The target is an HdeA/HdeB family protein from Puniceibacterium.

Target sequence: MKFTMLTALAAFTLTASGALALGQKECDLQGGLVMQVVEARKSGADNGAAAQLVQAGLDGEAQKYGAIVPAVVDWVYTLPEAQLGTAVGDSWVEGCLKQ

Starting nanobody, numbered sequentially along the chain: QVQLVESGGGLVQAGGSLRLSCAASGSISGRNYWGWYRQAPGKQRELVAAINNDGRTYYADSVKGRFTISRDNAKNTVYLQMNSLKPGDTAVYYCNLLDPFGEAFPFYWGQGTQVTVSS

Modelled complex:
Amino acid sequence: MKFTMLTALAAFTLTASGALALGQKECDLQGGLVMQVVEARKSGADNGAAAQLVQAGLDGEAQKYGAIVPAVVDWVYTLPEAQLGTAVGDSWVEGCLKQ
Amino acid sequence: QVQLVESGGGLVQAGGSLRLSCAASGSISGRNYWGWYRQAPGKQRELVAAINNDGRTYYADSVKGRFTISRDNAKNTVYLQMNSLKPGDTAVYYCNLLDPFGEAFPFYWGQGTQVTVSS
């Protein structure tokens, strides 16, 4: 591989980008709580009930992310009901890793 | 497109105080959530404080009683008042905005501001 196009990609991914982002482990923790919110919504919970249920259910290393649960609830409850599946958590992880 | 700009970092003696600010440029929705994270050299970025749309706050145990997060909705700005600073608070501090009703992915980061606490 001697194409300048590949080196241009490497240049855009400067080391600061990797040092500034959450890692795979942290993004996976957040993706897991996102899926708990999805399941709460699918079970018929409203926004407030979902936030309480998911916050109460967090344990271990995920407990620190109880702070973001209300925001995740607001976001999940904007999604079309037909899209409520494992892809929602996967999309969160993908976006989290790109930050 | 939303951009976040932190300010207020710097060098301070242990026991001292700093106030960080972070302002959003561009359009954000009326219901949003702010946080401060920090990343010390060689460590994972960690959540320090968060403030919900209704003003409810969360703090990491390592900063409770010393740090206060607040927000000014009219200025689209979040603050972190840091008192009784310790050398262990040395890190780059990043503000974070969650705007669930704006773009497809709601998560935004600022560029970071360095805080250095000397003993």

Every structure and binding outcome here is a computed prediction, with no affinity measurement behind it.

Compare the Tyr58Trp mutant with the starting nanobody: which binds the target more tightly? The mutant is predicted to, and it becomes the reference. In the binder's CDR2, Tyr58 rests against the target's Ala67. Tryptophan keeps that contact and also reaches Lys64, so its broader ring probably helps by covering more of the helix.

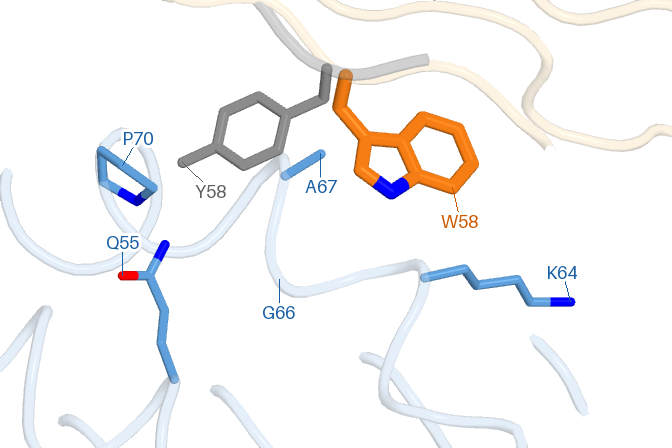
Tyr58Trp near the target's Lys64 and Ala67, with the old side chain gray, the new one orange and target residues blue. Each close-up shows one of several predicted models, with close polar atoms joined by dashes; the description keeps to bonds found in a majority of the models.

Does the Pro106Tyr mutant hold on to the target more tightly? Seemingly not; its predicted grip loosens sharply. Pro106, in CDR3, nestles against the target's Trp75 and Trp92. With tyrosine there, the binder shifts, the new ring meets the target's Ala11 instead, and the binder's Tyr33 loses its hydrogen bond to the target's Asp74. A compact, rigid proline seems to suit those tryptophans better.

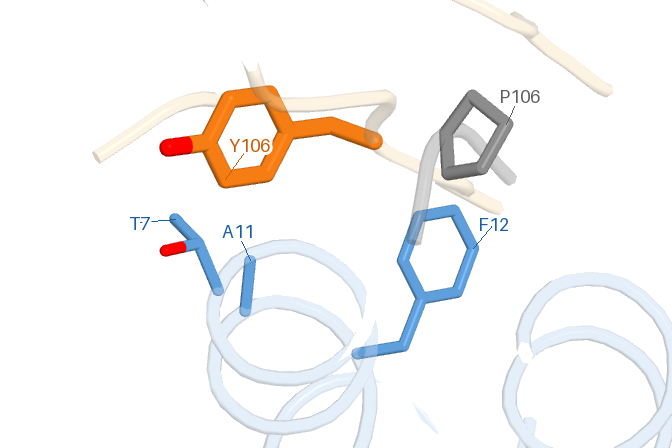
Pro106Tyr with the target's Thr7, Ala11 and Phe12, the earlier binder overlaid on the mutant's pose.

Consider Pro100Phe. Does it raise, lower or preserve binding? It lowers predicted binding greatly. This CDR3 proline lies against the target's Ala71, Asp74 and Trp75. Phenylalanine keeps Ala71 and Trp75 but loses Asp74, and the binder's Arg31, Leu98 and Phe101 also give up some packing. The larger ring may prevent its neighbours from settling onto the helix.

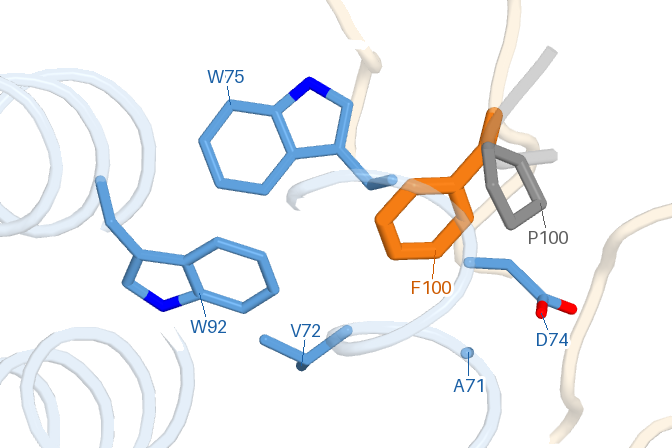
Pro100Phe beside the target's Ala71, Asp74 and Trp75.

Will Arg31His and Phe105Tyr together let the binder engage the target more strongly? No, far less strongly, by prediction. In the reference, Arg31 of CDR1 forms a salt bridge with the target's Asp74, while Phe105 of CDR3 covers the target's Trp92, Gly95 and Cys96. The mutant has no reliable placement. Histidine is shorter than arginine and mostly neutral, and tyrosine brings a hydroxyl to a nonpolar patch, so either could be responsible.

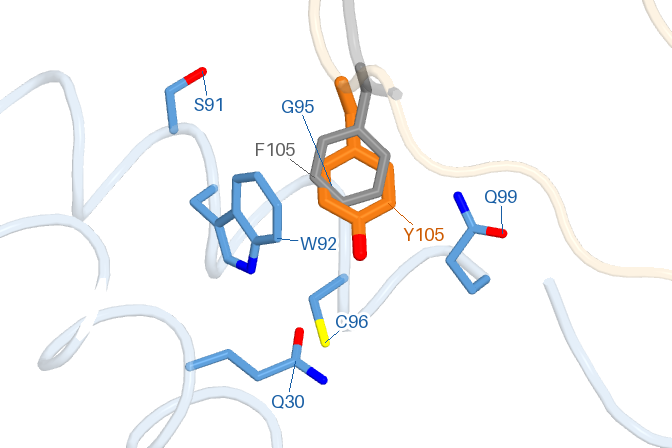
Phe105Tyr near the target's Trp92, Gly95 and Cys96.

Does pairing Tyr33Leu with Phe101Ser weaken or strengthen the association? It weakens it greatly in the model. Tyr33, in CDR1, contacts the target's Pro70 and Ala71 and hydrogen-bonds to Asp74; leucine only grazes Ala71. Phe101, in CDR3, leans on the target's Asp74 and Thr78, whereas serine finds no lasting partner. The binder shifts, perhaps because both rings leave the same helix at once.

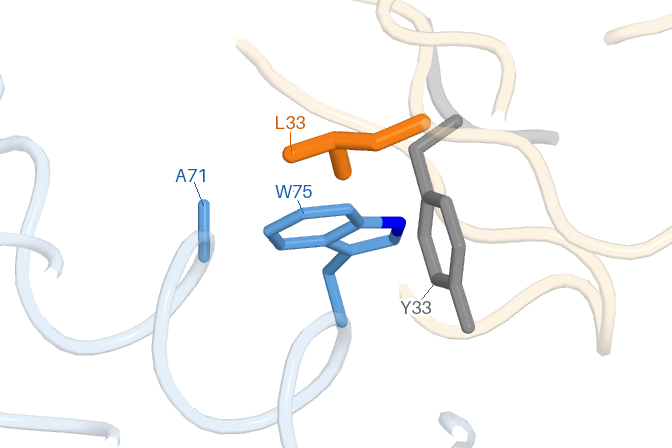
Tyr33Leu with the target's Ala71 and Trp75, the earlier binder overlaid on the mutant's pose.

How is the thermodynamic favourability of binding affected by Phe101Val with Phe105Leu? It is predicted to stay about the same, and the reference is kept. Val101 falls away from the target's Asp74 and Thr78. Leu105 trades the target's Trp92, Gly95 and Cys96 for Trp75 and Ser91, while the binder's Phe107 picks up Gly95. Neither ring appears indispensable, possibly because nonpolar replacements let the loop repack.

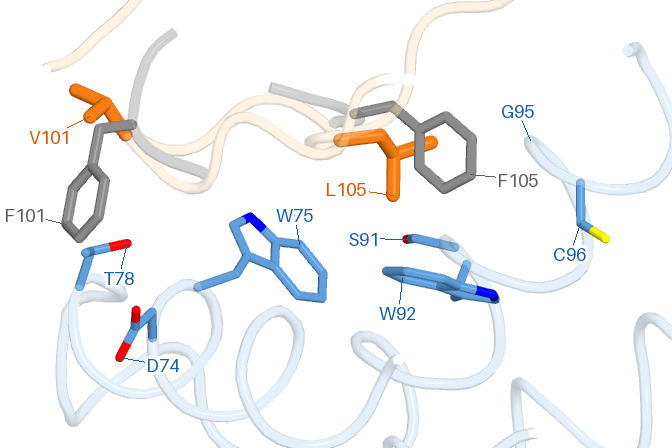
Phe101Val and Phe105Leu among the target's Asp74, Trp75, Thr78, Ser91 and Trp92.

Which binds more tightly, the reference or a mutant carrying Arg31Lys and Leu98Gly? The reference, by a wide predicted margin. Leu98, in CDR3, normally sits on the target's Ile68 and Ala71, and glycine has no side chain to cover them. Lysine keeps Arg31's charge but lacks its forked hydrogen-bonding tip for the target's Asp74. The mutant cannot be placed with confidence, and the two effects cannot be separated.

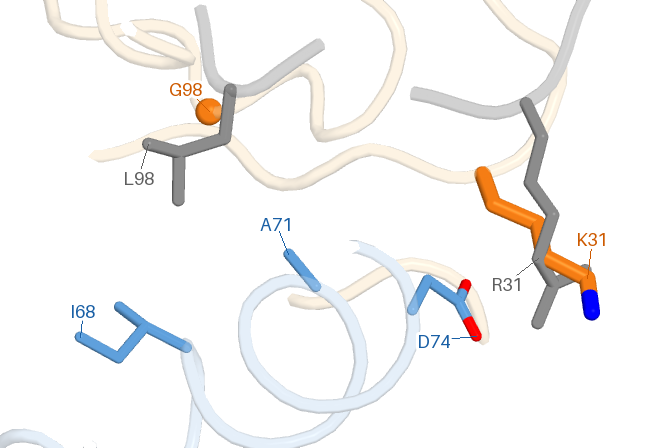
Leu98Gly and Arg31Lys with the target's Ile68, Ala71 and Asp74.

Does the binder hold on more tightly with Phe101Leu and Phe105Lys? Seemingly not; the modelled grip is much looser. Leu101 only brushes the target's Asp74 and Thr78, and Lys105 leaves the Trp92 patch to skim Gln99. The binder's Pro106 loses Trp92 too. Since valine and leucine were tolerated at these positions, the charge at 105 is the likelier problem, though it is not tested alone.

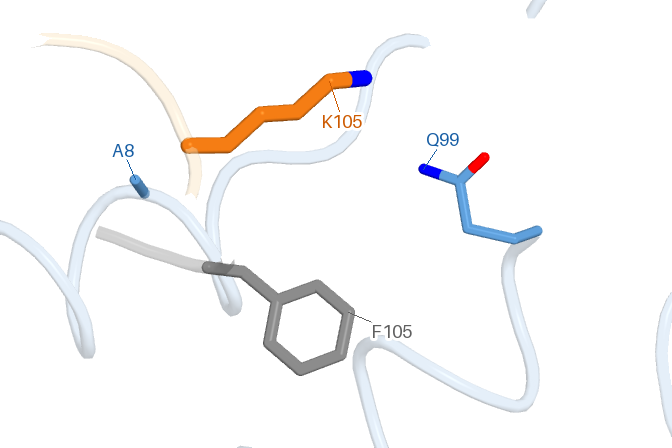
Phe105Lys with the target's Ala8 and Gln99, the earlier binder overlaid on the mutant's pose.

Consider Pro106Gly: is binding raised, lowered or preserved? The prediction is much lower binding, with no dependable pose. Glycine removes the ring that meets the target's Trp75 and Trp92 and frees the backbone. With both a larger and a smaller residue faring badly, proline probably supplies loop shape as well as fit.

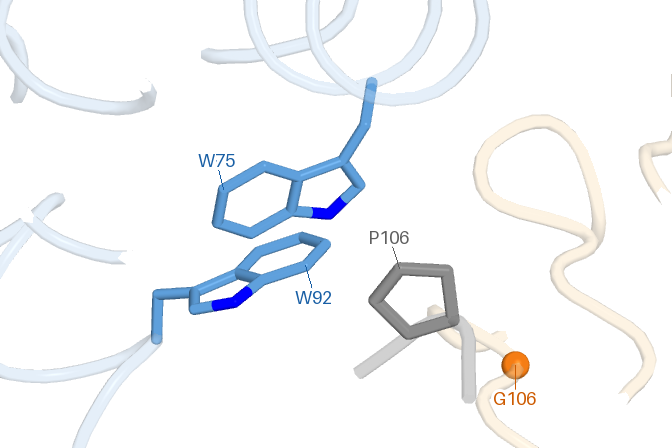
Pro106Gly, overlaid on the reference pose beside the target's Trp75 and Trp92.

Will Tyr33Val let the binder engage more strongly? No, less strongly, according to the prediction. Valine exchanges the target's Pro70, Ala71 and the Asp74 hydrogen bond for contacts with Ala67 and Ile68. The binder's framework Leu47 gains the target's Lys64, but Trp58 loses Ala67. A small branched side chain apparently replaces only part of what tyrosine offers.

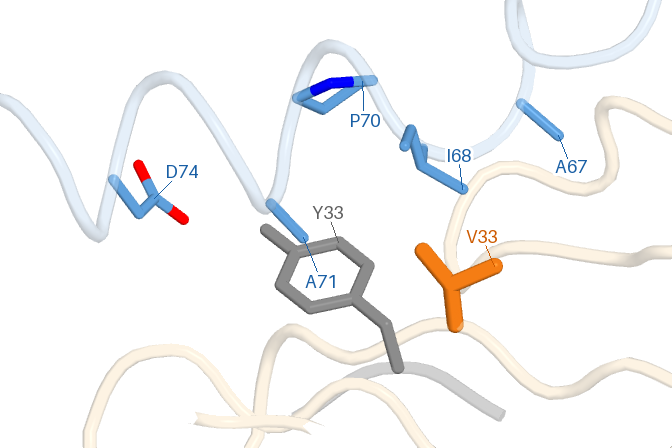
Tyr33Val along the target's Ala67, Ile68, Pro70, Ala71 and Asp74.

Does Ala104Gly weaken or strengthen the association? It is predicted to strengthen it, and this mutant becomes the reference. Both alanine and glycine at this CDR3 position make only glancing contact with the target's Trp75, so the contacts do not explain the gain. Glycine may let the loop turn with less strain.

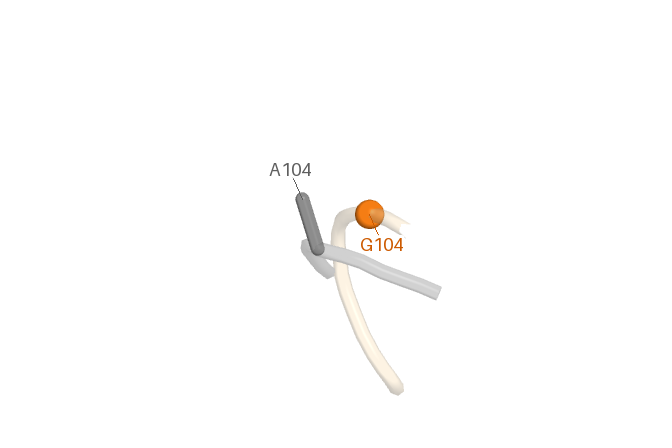
Ala104Gly, with no target residue close enough to be drawn.

What happens to the favourability of binding with Asn52Gly and Asn53Ser? It goes up in the model, and both edits join the reference. These CDR2 residues hardly meet the target: Asn52 skims Ala67 and Pro70, Gly52 just Ala67, and Ser53 grazes Pro70 where Asn53 had no steady partner.

The larger change is nearby. The binder's Tyr33 moves from the target's Pro70 and Ala71 to Ala67 and Ile68, giving up its Asp74 hydrogen bond, and the binder's Leu47 reaches Lys64. Smaller side chains may make room for this rearrangement, though neither edit can be credited alone.

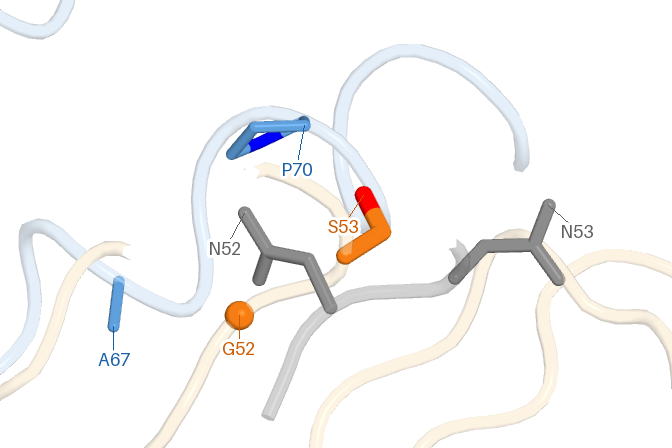
Asn52Gly and Asn53Ser near the target's Ala67 and Pro70.

Compare Leu98Met with the reference: which binds more tightly? The reference is expected to. By now the binder's Leu98 touches the target's Ile68, Ala71 and Trp92. Methionine keeps Ile68 and reaches Gln30 but loses the other two, and the binder's Phe105 slips off Cys96 and Gln99. Despite some new contacts elsewhere, branched leucine seems to fill this nonpolar space better than a long, flexible chain.

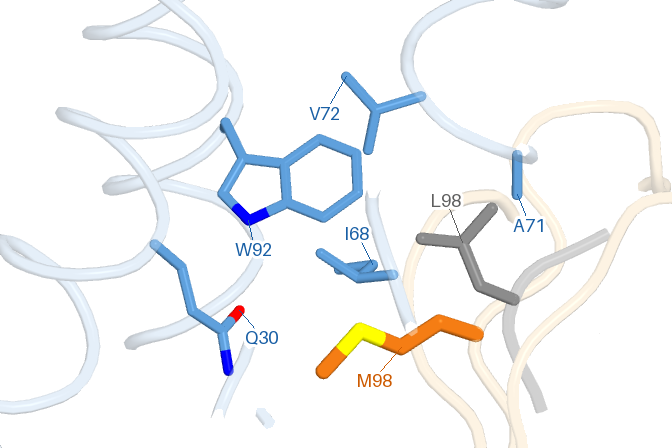
Leu98Met among the target's Gln30, Ile68, Ala71 and Trp92.

Does the Ser53Arg mutant grip the target more tightly? Seemingly not; predicted binding weakens. Where serine only grazes the target's Pro70, arginine lies against it and forms a salt bridge with Asp74, while the binder's Arg56 loses the target's Ala67. The binder's Arg31 already pairs with Asp74, so another arginine may add too little to repay the cost of fixing its long side chain in place.

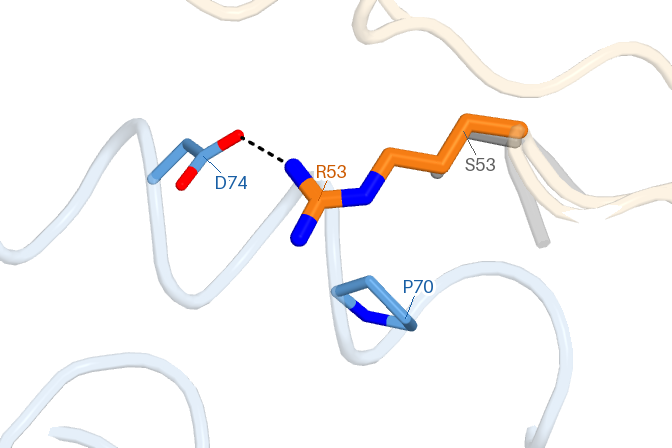
Ser53Arg beside the target's Pro70 and Asp74.

Consider Trp58Tyr with Pro100Trp. Do they raise, lower or preserve binding? They lower it steeply in the prediction. Tyr58 still meets the target's Lys64, and Trp100 still meets Ala71, Asp74 and Trp75. However, the binder's Phe101 comes off Asp74 and Thr78, and its Arg56 off Ala67. Bulk at 100 may again be disturbing the loop, but undoing the earlier gain at 58 could also contribute.

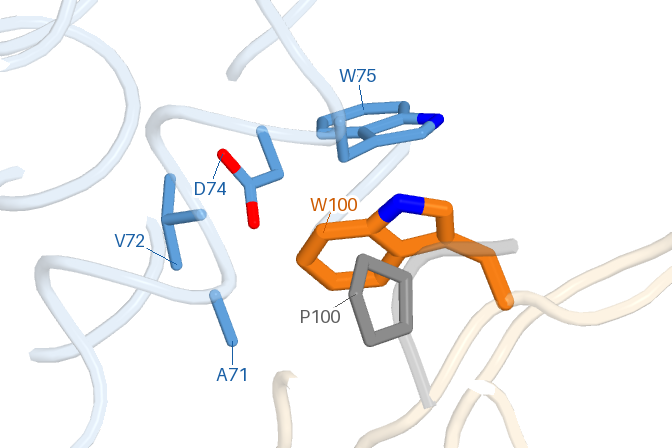
Pro100Trp with the target's Ala71, Val72, Asp74 and Trp75.

Will Gly52Lys and Phe107Asn make the binder engage more strongly? No, the model has it engaging far less strongly. Phe107, in CDR3, spans the target's Gln30, Ile68 and Trp92; asparagine keeps only Trp92 and adds a hydrogen bond to Gln99 involving the backbone. Lys52 presses on the target's Pro70, the binder shifts, and its Tyr33 returns to Ala71 and Asp74. Lost nonpolar cover and renewed bulk in CDR2 are both plausible causes.

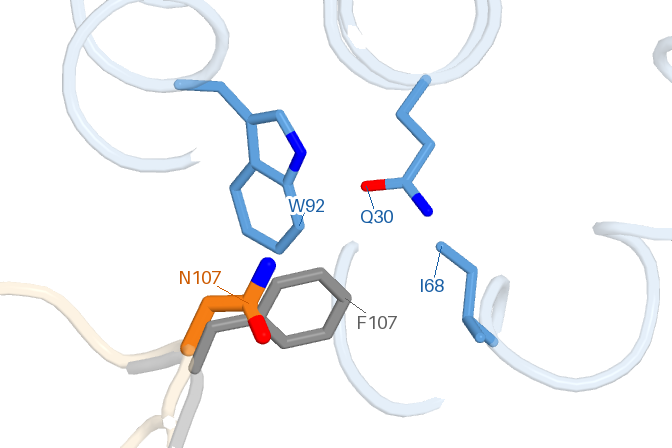
Phe107Asn near the target's Gln30, Ile68 and Trp92.

Does Pro100Ile weaken or strengthen the association? It is predicted to weaken it greatly. Isoleucine touches the same target residues as proline, Ala71, Asp74 and Trp75, while the binder's Phe107 loses Ile68 and gains Gln99. Such modest changes hardly explain the drop. Since aromatic replacements also fare badly, proline's hold on the backbone may be what counts.

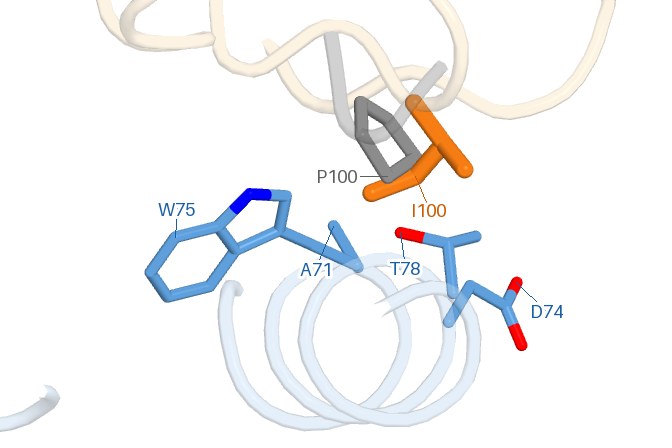
Pro100Ile beside the target's Ala71, Asp74, Trp75 and Thr78.

How do Arg31Tyr and Phe105Leu affect the favourability of binding? It falls a long way in the prediction, and no trustworthy pose emerges. Tyrosine cannot reproduce Arg31's salt bridge to the target's Asp74, and leucine offers less surface to Trp92, Gly95, Cys96 and Gln99. Leu105 was tolerated earlier, which points toward position 31, although the surrounding sequence differs.

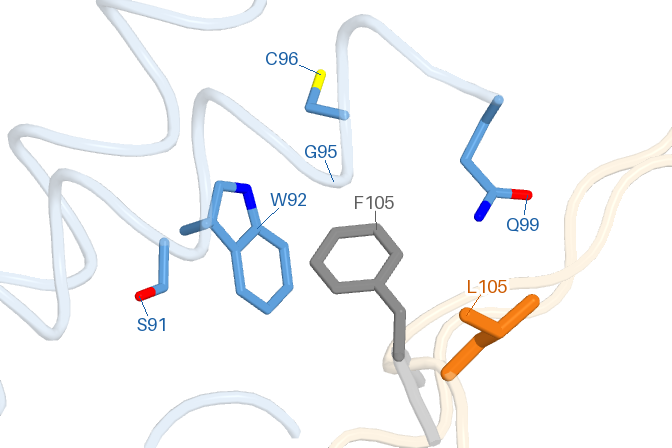
Phe105Leu, overlaid on the reference pose near the target's Trp92, Gly95, Cys96 and Gln99.

The best design overall carries Asn52Gly, Asn53Ser, Tyr58Trp and Ala104Gly. It is predicted to bind far better than the starting nanobody, with a confidently modelled interface.

Final sequence: QVQLVESGGGLVQAGGSLRLSCAASGSISGRNYWGWYRQAPGKQRELVAAIGSDGRTWYADSVKGRFTISRDNAKNTVYLQMNSLKPGDTAVYYCNLLDPFGEGFPFYWGQGTQVTVSS

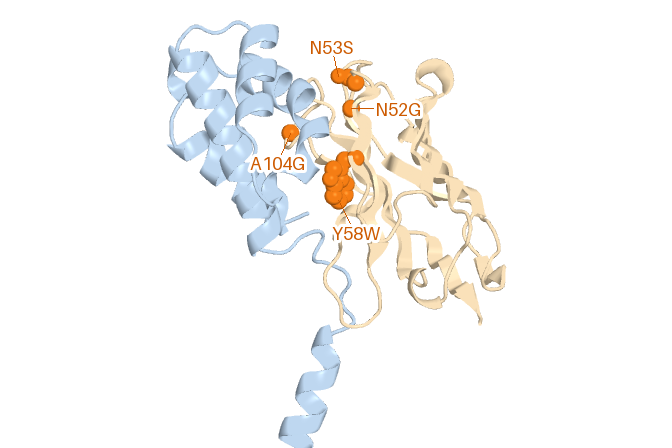
The final complex, with the target pale blue, the binder pale orange and side chains that differ from the start as orange spheres.

Against this target, the predictions favor a shaped, nonpolar CDR3 covering the target's Ile68, Ala71, Trp75 and Trp92. That means prolines at binder positions 100 and 106, leucine at 98 and, less certainly, phenylalanine at 107. Glycine is preferred to alanine at 104. Positions 101 and 105 accept at least one pairing of smaller nonpolar residues, while mutants with serine at 101 or lysine at 105 fare badly.

Around that core, the predictions favor Arg31 facing the target's Asp74, although it is only ever changed alongside another residue. They also favor Tyr33 over Ala67 and Ile68, Trp58 against Lys64, and small residues at 52 and 53. Framework residues complete the modelled interface, with Leu47 on the target's Lys64 and Tyr65, and Tyr37, Arg45 and Trp109 around its Ala21 and Leu22.

The changes to avoid are replacing either proline, shrinking Tyr33 and putting long, charged side chains at 52 or 53. An extra polar contact is no guarantee of progress: here predicted binding falls with a new salt bridge and rises in a mutant that gives up a hydrogen bond.